# Shaping a nanobody against a bacterial ester cyclase

The target is a bacterial ester cyclase. The site spans helices, short stretches of strand and connecting loops, mixing exposed backbone with nonpolar and charged side chains.

Target sequence: MAADAGILIQRWFEEVWNQKRIEAMEELSSPDAISHGHTAQPIGMAEFREFARSMQAAFPDIHFTLEKPVVEGDRAAAFWRAEMTHMGTFLGIPATGGKVSIHGIAMGREQGGKMVESWNSWDQMGLMQQIGAVSPPLMF

Starting nanobody: QVQLQESGGGLVQAGGSLRLSCAVSGITVSKYNMYWYRQAPGKQRELVAIISRAGITKYADSAKGRFTISRDNTKNTVYLQMDNLKPEDTAVYYCNALNEYGSYWGQGTQVTVSS

Predicted structure:
Amino acid sequence: MAADAGILIQRWFEEVWNQKRIEAMEELSSPDAISHGHTAQPIGMAEFREFARSMQAAFPDIHFTLEKPVVEGDRAAAFWRAEMTHMGTFLGIPATGGKVSIHGIAMGREQGGKMVESWNSWDQMGLMQQIGAVSPPLMF
Amino acid sequence: QVQLQESGGGLVQAGGSLRLSCAVSGITVSKYNMYWYRQAPGKQRELVAIISRAGITKYADSAKGRFTISRDNTKNTVYLQMDNLKPEDTAVYYCNALNEYGSYWGQGTQVTVSS
Repeated sequence: MAADAGILIQRWFEEVWNQKRIEAMEELSSPDAISHGHTAQPIGMAEFREFARSMQAAFPDIHFTLEKPVVEGDRAAAFWRAEMTHMGTFLGIPATGGKVSIHGIAMGREQGGKMVESWNSWDQMGLMQQIGAVSPPLMF
Repeated sequence: QVQLQESGGGLVQAGGSLRLSCAVSGITVSKYNMYWYRQAPGKQRELVAIISRAGITKYADSAKGRFTISRDNTKNTVYLQMDNLKPEDTAVYYCNALNEYGSYWGQGTQVTVSS
């Protein structure tokens, strides 16, 4: 497939997340790739793999749908929506069987046909609220 | 070493039934989420059914009411009962085991549904 950042970001969500092909991370990303937006510091591919496995264990049916990426040069950004069912323990909260719907934005930078850097902003509070780990905010 | 071995595929007439088996060694199925996926020629692999280690099941819309996933912990085996089969169910079916520490795939078994 062509080395377009938009194609790489779409393949990332489909193959790594929707198809549960963790090995696609090495196919689509540089071994030195870094990912922002999960902790105060960027994480590497090993840490991201652990994160992905934890999410997939708790939400085994997690499924991402992307809007068409916006592509500029070696970068692409996409809005995504994720649907999942709380089917395992997450953050100490046992499976509720409840549906979870969250969204986020991912941006990636490619180099030489591989993703080398990503930035992630996603609805972590919404996830925690929908599994009962945090109370919803009061409306004003 | 971990091995997932699918069996039970084959050729069947539309409206018929098949039961797929996934015999597992090297891990204990009750400690993993267990999945069935399928892939038709020229299509992406798609989820068919899940049984979580907590015992919660979920099905793709295309499988609801026709397919049943089950687990036999004493035989370390997962099953997919497929009833009222349709030509569009023709695919290679894969078993997958996943938890926080690992993910393992079988080699697949072919299901062909003739009209």

Residues are numbered sequentially along each chain, without an antibody numbering scheme. Every structure and outcome here is a computed prediction, and no binding has been measured.

At the start, the binder's CDR1 loop meets target A57 and P60, CDR2 covers P60, D61, T85 and M87, and CDR3 lies along the helix bearing R53, Q56 and A57. Each design is built from and compared with the reference, the best so far.

## 1. E100G

Problem: Binder E100, in CDR3, rests against target A57. Is E100G expected to enhance or reduce affinity?

Solution: It is expected to reduce it, so the reference stays. The binder has no reliable placement. Glycine removes the side chain and may also loosen the loop.

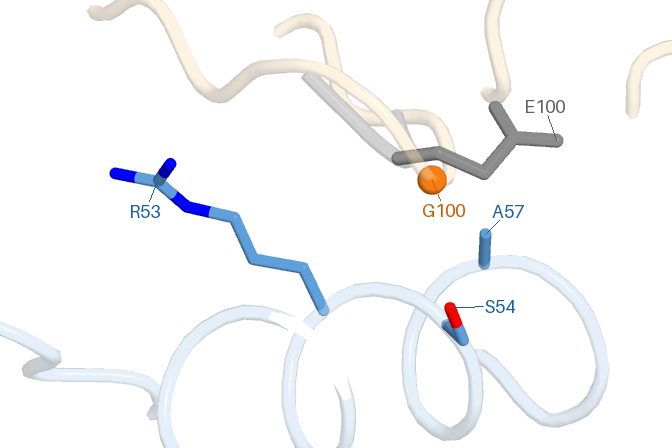
E100G is shown with the old side chain in gray, the new residue in orange, and target R53, S54 and A57 in blue. Only one of the repeated predictions is pictured each time, with dashes for its possible hydrogen bonds; the text goes by what most predictions agree on, which may be fewer bonds.

## 2. N33S, Y35W and N99Y

Problem: In CDR1, binder N33 and Y35 both touch target P60 and hydrogen-bond to the backbone of A57 and P60, respectively. Binder N99, in CDR3, grazes target R53 and A57. Which word fits binding after these edits, stronger or weaker?

Solution: Weaker, by prediction, and the edits are dropped. The pose is uncertain. Disturbed backbone bonds are a plausible cause, but no single edit can be blamed.

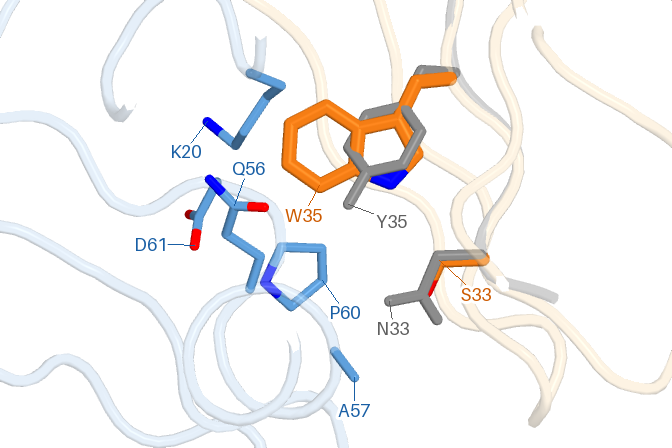
Y35W and N33S are laid onto the earlier pose, beside target Q56, A57 and P60.

## 3. Y35W and S52N

Problem: Binder Y35 bonds to target P60, while S52, in CDR2, sits against target M87. Following Y35W and S52N, how does binding compare with the reference?

Solution: It is predicted to be worse, and neither edit is kept. No clear arrangement emerges. Both side chains grow, so either might crowd the interface.

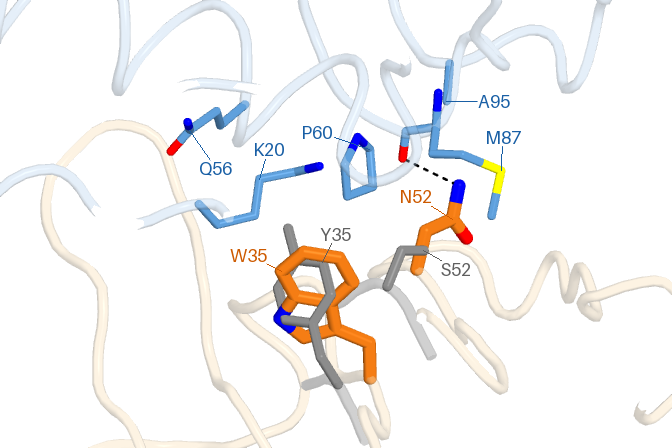
Y35W and S52N appear with target K20, Q56, P60 and M87.

## 4. Y35A and N99Y

Problem: Binder Y35 leans on target P60, and N99 brushes the target helix. How do Y35A and N99Y change affinity?

Solution: The prediction is that they lower it, so the reference stands. The binder's position is unresolved. Alanine cannot supply tyrosine's side-chain hydrogen bond, though N99Y may also contribute.

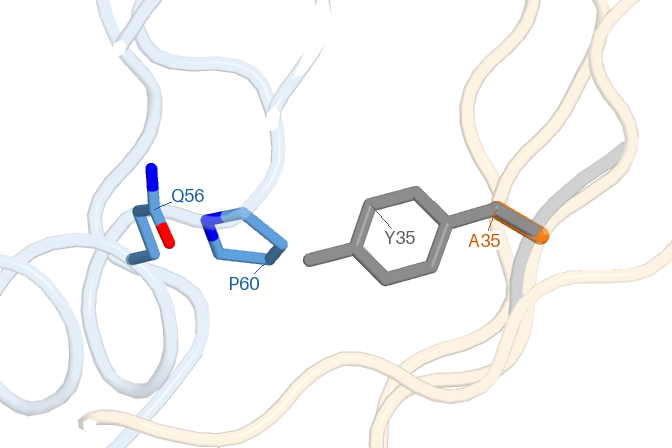
Y35A is laid onto the earlier pose, near target Q56 and P60.

## 5. L98I and S103R

Problem: In CDR3, binder L98 lies against target Q56 and A57, and S103 just reaches target K20. Should L98I with S103R enhance or reduce affinity?

Solution: The pair is expected to reduce it and is set aside. No trustworthy pose results. Arginine might repel target K20, or isoleucine's branching might fit the helix poorly.

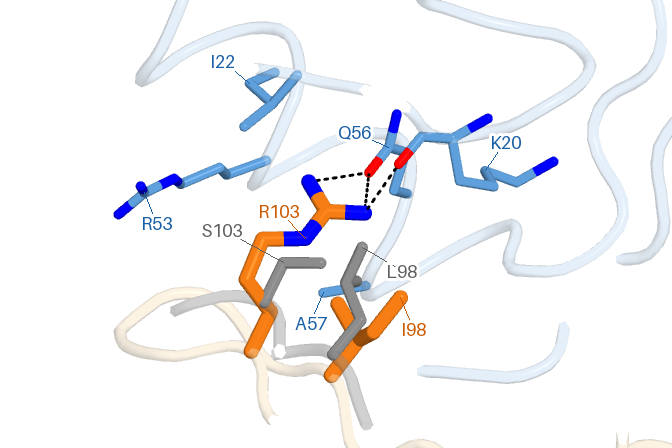
S103R and L98I are shown with target K20, R53, Q56 and A57.

## 6. N33W

Problem: Binder N33 hydrogen-bonds to the backbone of target A57 and touches P60. Is the N33W design's binding stronger or weaker?

Solution: Weaker, as modelled, so N33 stays. The binder finds no definite seat, perhaps because an indole is too bulky where a small amide approaches the target backbone.

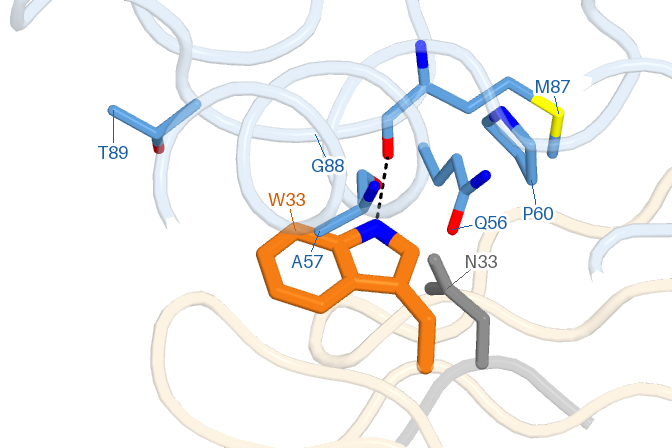
N33W is shown with target Q56, A57, P60 and M87.

## 7. Y35K

Problem: Binder Y35 both rests on target P60 and bonds to its backbone. After Y35K, how does the binder compare with the reference?

Solution: It is predicted to bind better and becomes the reference. K35 keeps the backbone bond without the packing. Elsewhere, binder I56 gains target A95, and binder L98 loses target A57. This suggests that a hydrogen-bond donor with enough reach matters more here than a ring.

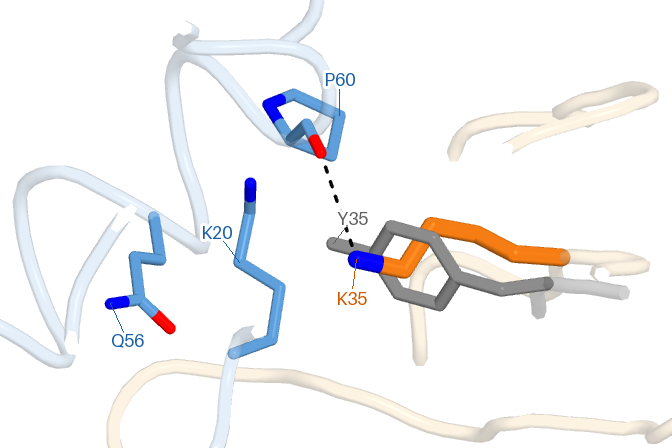
Y35K appears beside target K20, Q56 and P60.

## 8. I56M

Problem: Binder I56, in CDR2, covers target M87, A95 and G97. How does I56M change affinity?

Solution: It raises predicted affinity and is carried forward. M56 touches the same residues, and binder L98 regains target A57. A flexible, unbranched side chain may settle more comfortably onto this largely nonpolar patch.

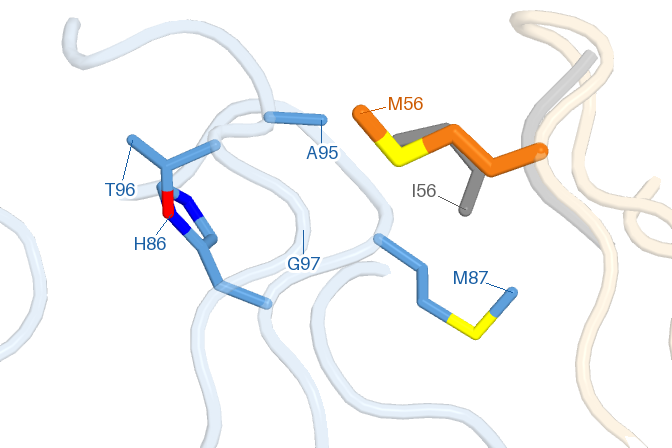
I56M is shown with target M87, A95, T96 and G97.

## 9. K35Y and S103D

Problem: Binder K35 bonds to the backbone of target P60, while S103 now has no steady partner. Is K35Y with S103D expected to enhance or reduce affinity?

Solution: It is expected to enhance it, and both edits join the reference. Y35 keeps the bond and restores packing on P60, while D103 skims target R49. Binder N33 gains a bond to target Q56's backbone, and framework Y37 and Q44 engage target K20 and Q19, though some other contacts lapse.

Since lysine earlier outperformed tyrosine, an acid near the target's basic residues may explain the gain, but S103D is not tested alone.

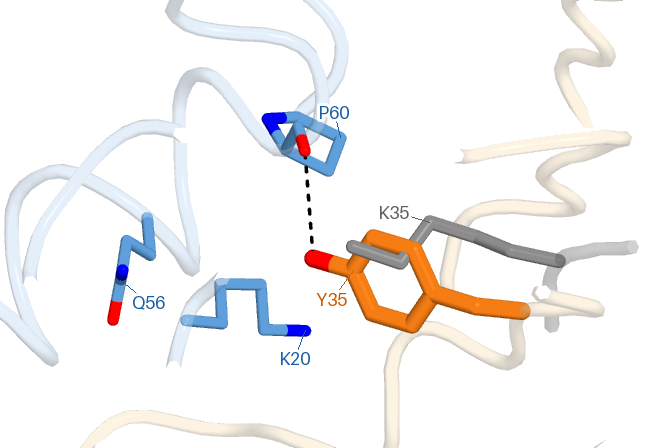
K35Y appears with target K20, Q56 and P60.

## 10. N33W

Problem: Binder N33 now bonds to the backbone of both target Q56 and A57, and still touches P60. In this setting, does N33W make binding stronger or weaker?

Solution: Far weaker, by prediction, so the reference holds. Again no dependable pose appears, which suggests that the intervening edits have made no room for tryptophan.

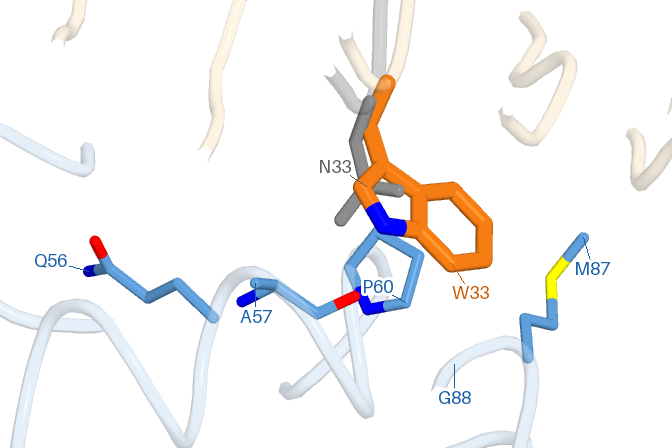
N33W is drawn with target Q56, A57, P60 and M87.

## 11. N33M

Problem: Binder N33 holds those same backbone bonds beside target P60. Following N33M, how does binding compare with the reference?

Solution: It is computed to be far worse, and N33 remains. The model cannot place the binder with confidence. Methionine is slimmer than tryptophan, so losing the amide's hydrogen bonds probably matters as well as size.

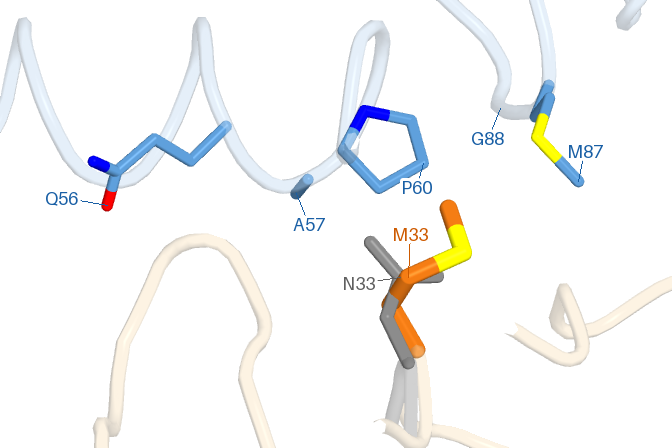
N33M is shown beside target Q56, A57, P60 and M87.

## 12. M56F

Problem: Binder M56 lies across target M87, A95 and G97. What does M56F do to affinity?

Solution: It lowers predicted affinity, so methionine stays. F56 keeps those partners and adds target T96, so the contacts do not explain the loss. A rigid ring may adapt less well to the surface.

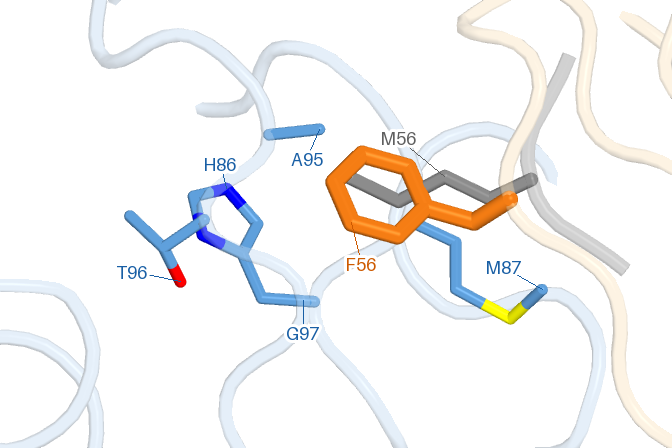
M56F appears with target M87, A95, T96 and G97.

## 13. Y101T

Problem: Binder Y101, in CDR3, only grazes target R53. Is Y101T expected to enhance or reduce affinity?

Solution: It is expected to do neither, and the reference keeps Y101. T101 touches R53 just as lightly, suggesting that the ring contributes little in this design.

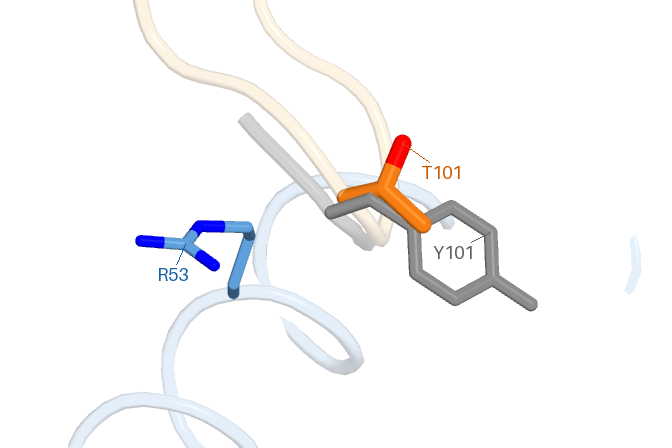
Y101T is shown next to target R53.

## 14. N99L

Problem: Binder N99 makes glancing contact with target R53 and A57. Which describes the N99L design's binding, stronger or weaker?

Solution: Much weaker, as modelled, and the edit is dropped. L99 still brushes R53, and binder Y37 gains a bond to target K20. However, binder N33 loses its bond to target Q56, while binder Q44 and L98 lose packing on target Q19 and A57. Asparagine may support a loop shape on which other contacts depend.

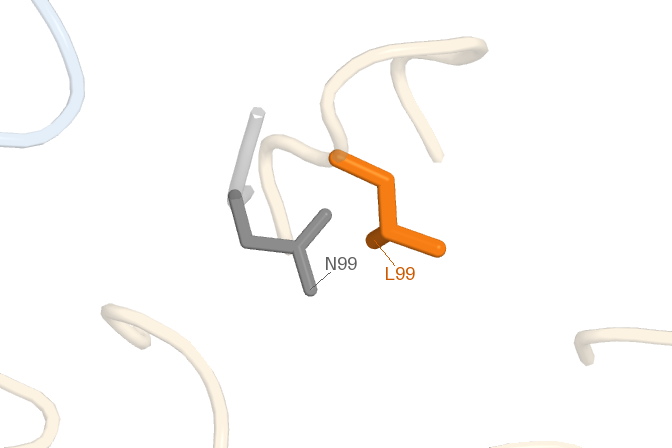
N99L is shown with the old binder laid onto the new pose and no target residue close enough to draw.

## 15. S52Y

Problem: Binder S52 touches target M87 and, in this reference, hydrogen-bonds to its backbone. How does binding compare after S52Y?

Solution: It is predicted to be far worse, so serine stays. No convincing pose is found. Tyrosine carries its hydroxyl much farther out, probably missing the bond and crowding the site.

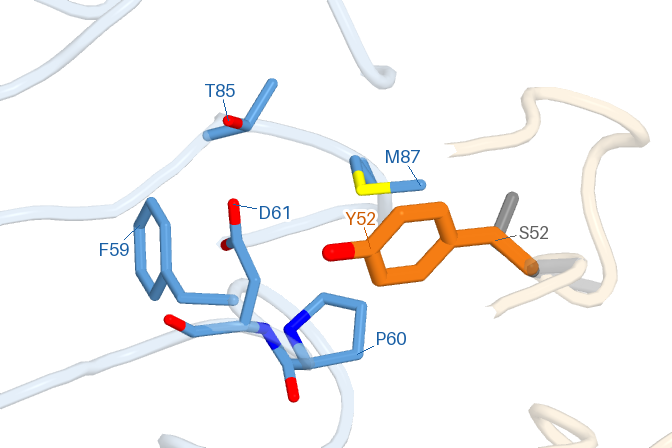
S52Y is laid onto the earlier pose, with target P60, D61, T85 and M87.

## 16. I50Y, N99D and Y101N

Problem: Binder I50, in CDR2, presses against target P60 and D61. Binder N99 and Y101 lightly touch the target helix. How do I50Y, N99D and Y101N change affinity?

Solution: They sharply lower predicted affinity, and none is kept. The complex has no reliable geometry. Bulk at position 50 or charge at position 99 could be responsible, but the effects cannot be separated.

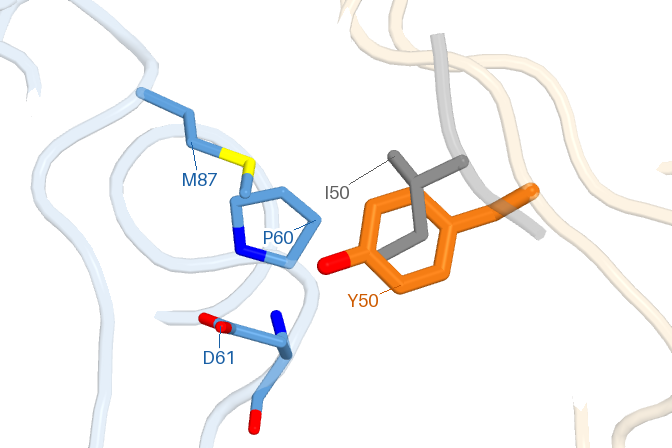
I50Y appears with target P60, D61 and M87.

## 17. R53I, L98F and G102P

Problem: The binder's own R53, in CDR2, grazes target A57. In CDR3, L98 rests on target Q56 and A57, and G102 just reaches target R53. Are R53I, L98F and G102P together expected to enhance or reduce affinity?

Solution: They are expected to enhance it, and all are kept. I53 has no steady partner, F98 spans target R53, Q56 and A57, and P102 skims target I22 and R49. Binder I50 and M56 gain target M87 and T96, respectively, and Y37 trades packing on target K20 for a hydrogen bond. The bonds from binder N33 to target Q56 and from binder Q44 to target Q19 disappear.

Phenylalanine may cover the helix better, and proline may stiffen the loop, but no edit can take the credit alone.

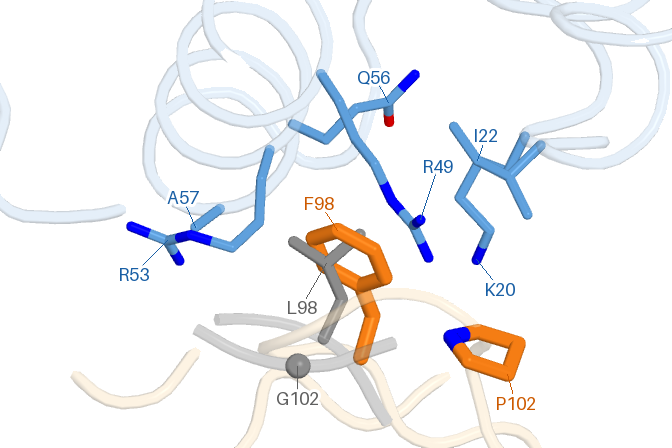
L98F and G102P are shown with target I22, R49, R53, Q56 and A57.

## What this target wants from a binder

The best design overall is design 17, predicted to bind far better than the start, with a confidently modelled interface. It carries R53I, I56M, L98F, G102P and S103D.

Final sequence: QVQLQESGGGLVQAGGSLRLSCAVSGITVSKYNMYWYRQAPGKQRELVAIISIAGMTKYADSAKGRFTISRDNTKNTVYLQMDNLKPEDTAVYYCNAFNEYPDYWGQGTQVTVSS

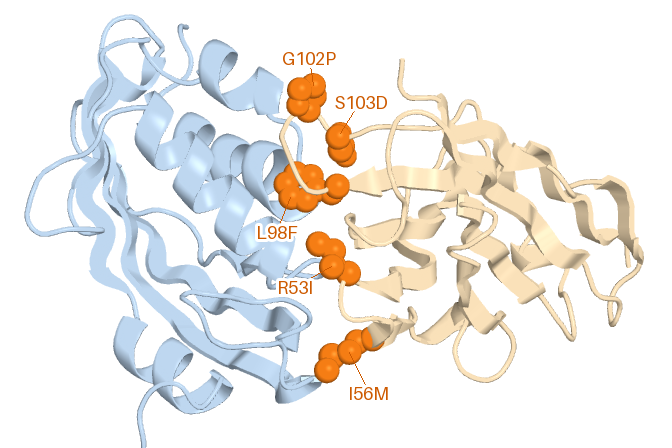
The whole final complex shows the target in pale blue, the binder in pale orange, and side chains that differ from the start as orange spheres.

The predictions favor hydrogen bonds to the target's exposed backbone: a small amide at binder 33 for target A57, a long donor such as tyrosine or lysine at 35 for target P60, and a small hydroxyl at 52 for target M87.

Around these bonds, they favor well-fitted nonpolar side chains. Binder I50 covers target P60, D61 and M87, flexible M56 lies on target M87 and A95 through G97, and F98 and Y101 line the target helix around R53. Polar partners complete the modelled interface. Binder K58 and D103 form salt bridges with target D61 and K20, respectively, binder Y37 and N96 also bond to K20, and binder N99 bonds to target R53.

The predictions disfavor large nonpolar residues at binder 33, tyrosine at 52, phenylalanine at 56, leucine at 99 and glycine at 100. Tryptophan or alanine at 35, tyrosine at 50 and arginine at 103 are also suspect, though they appear only alongside other edits.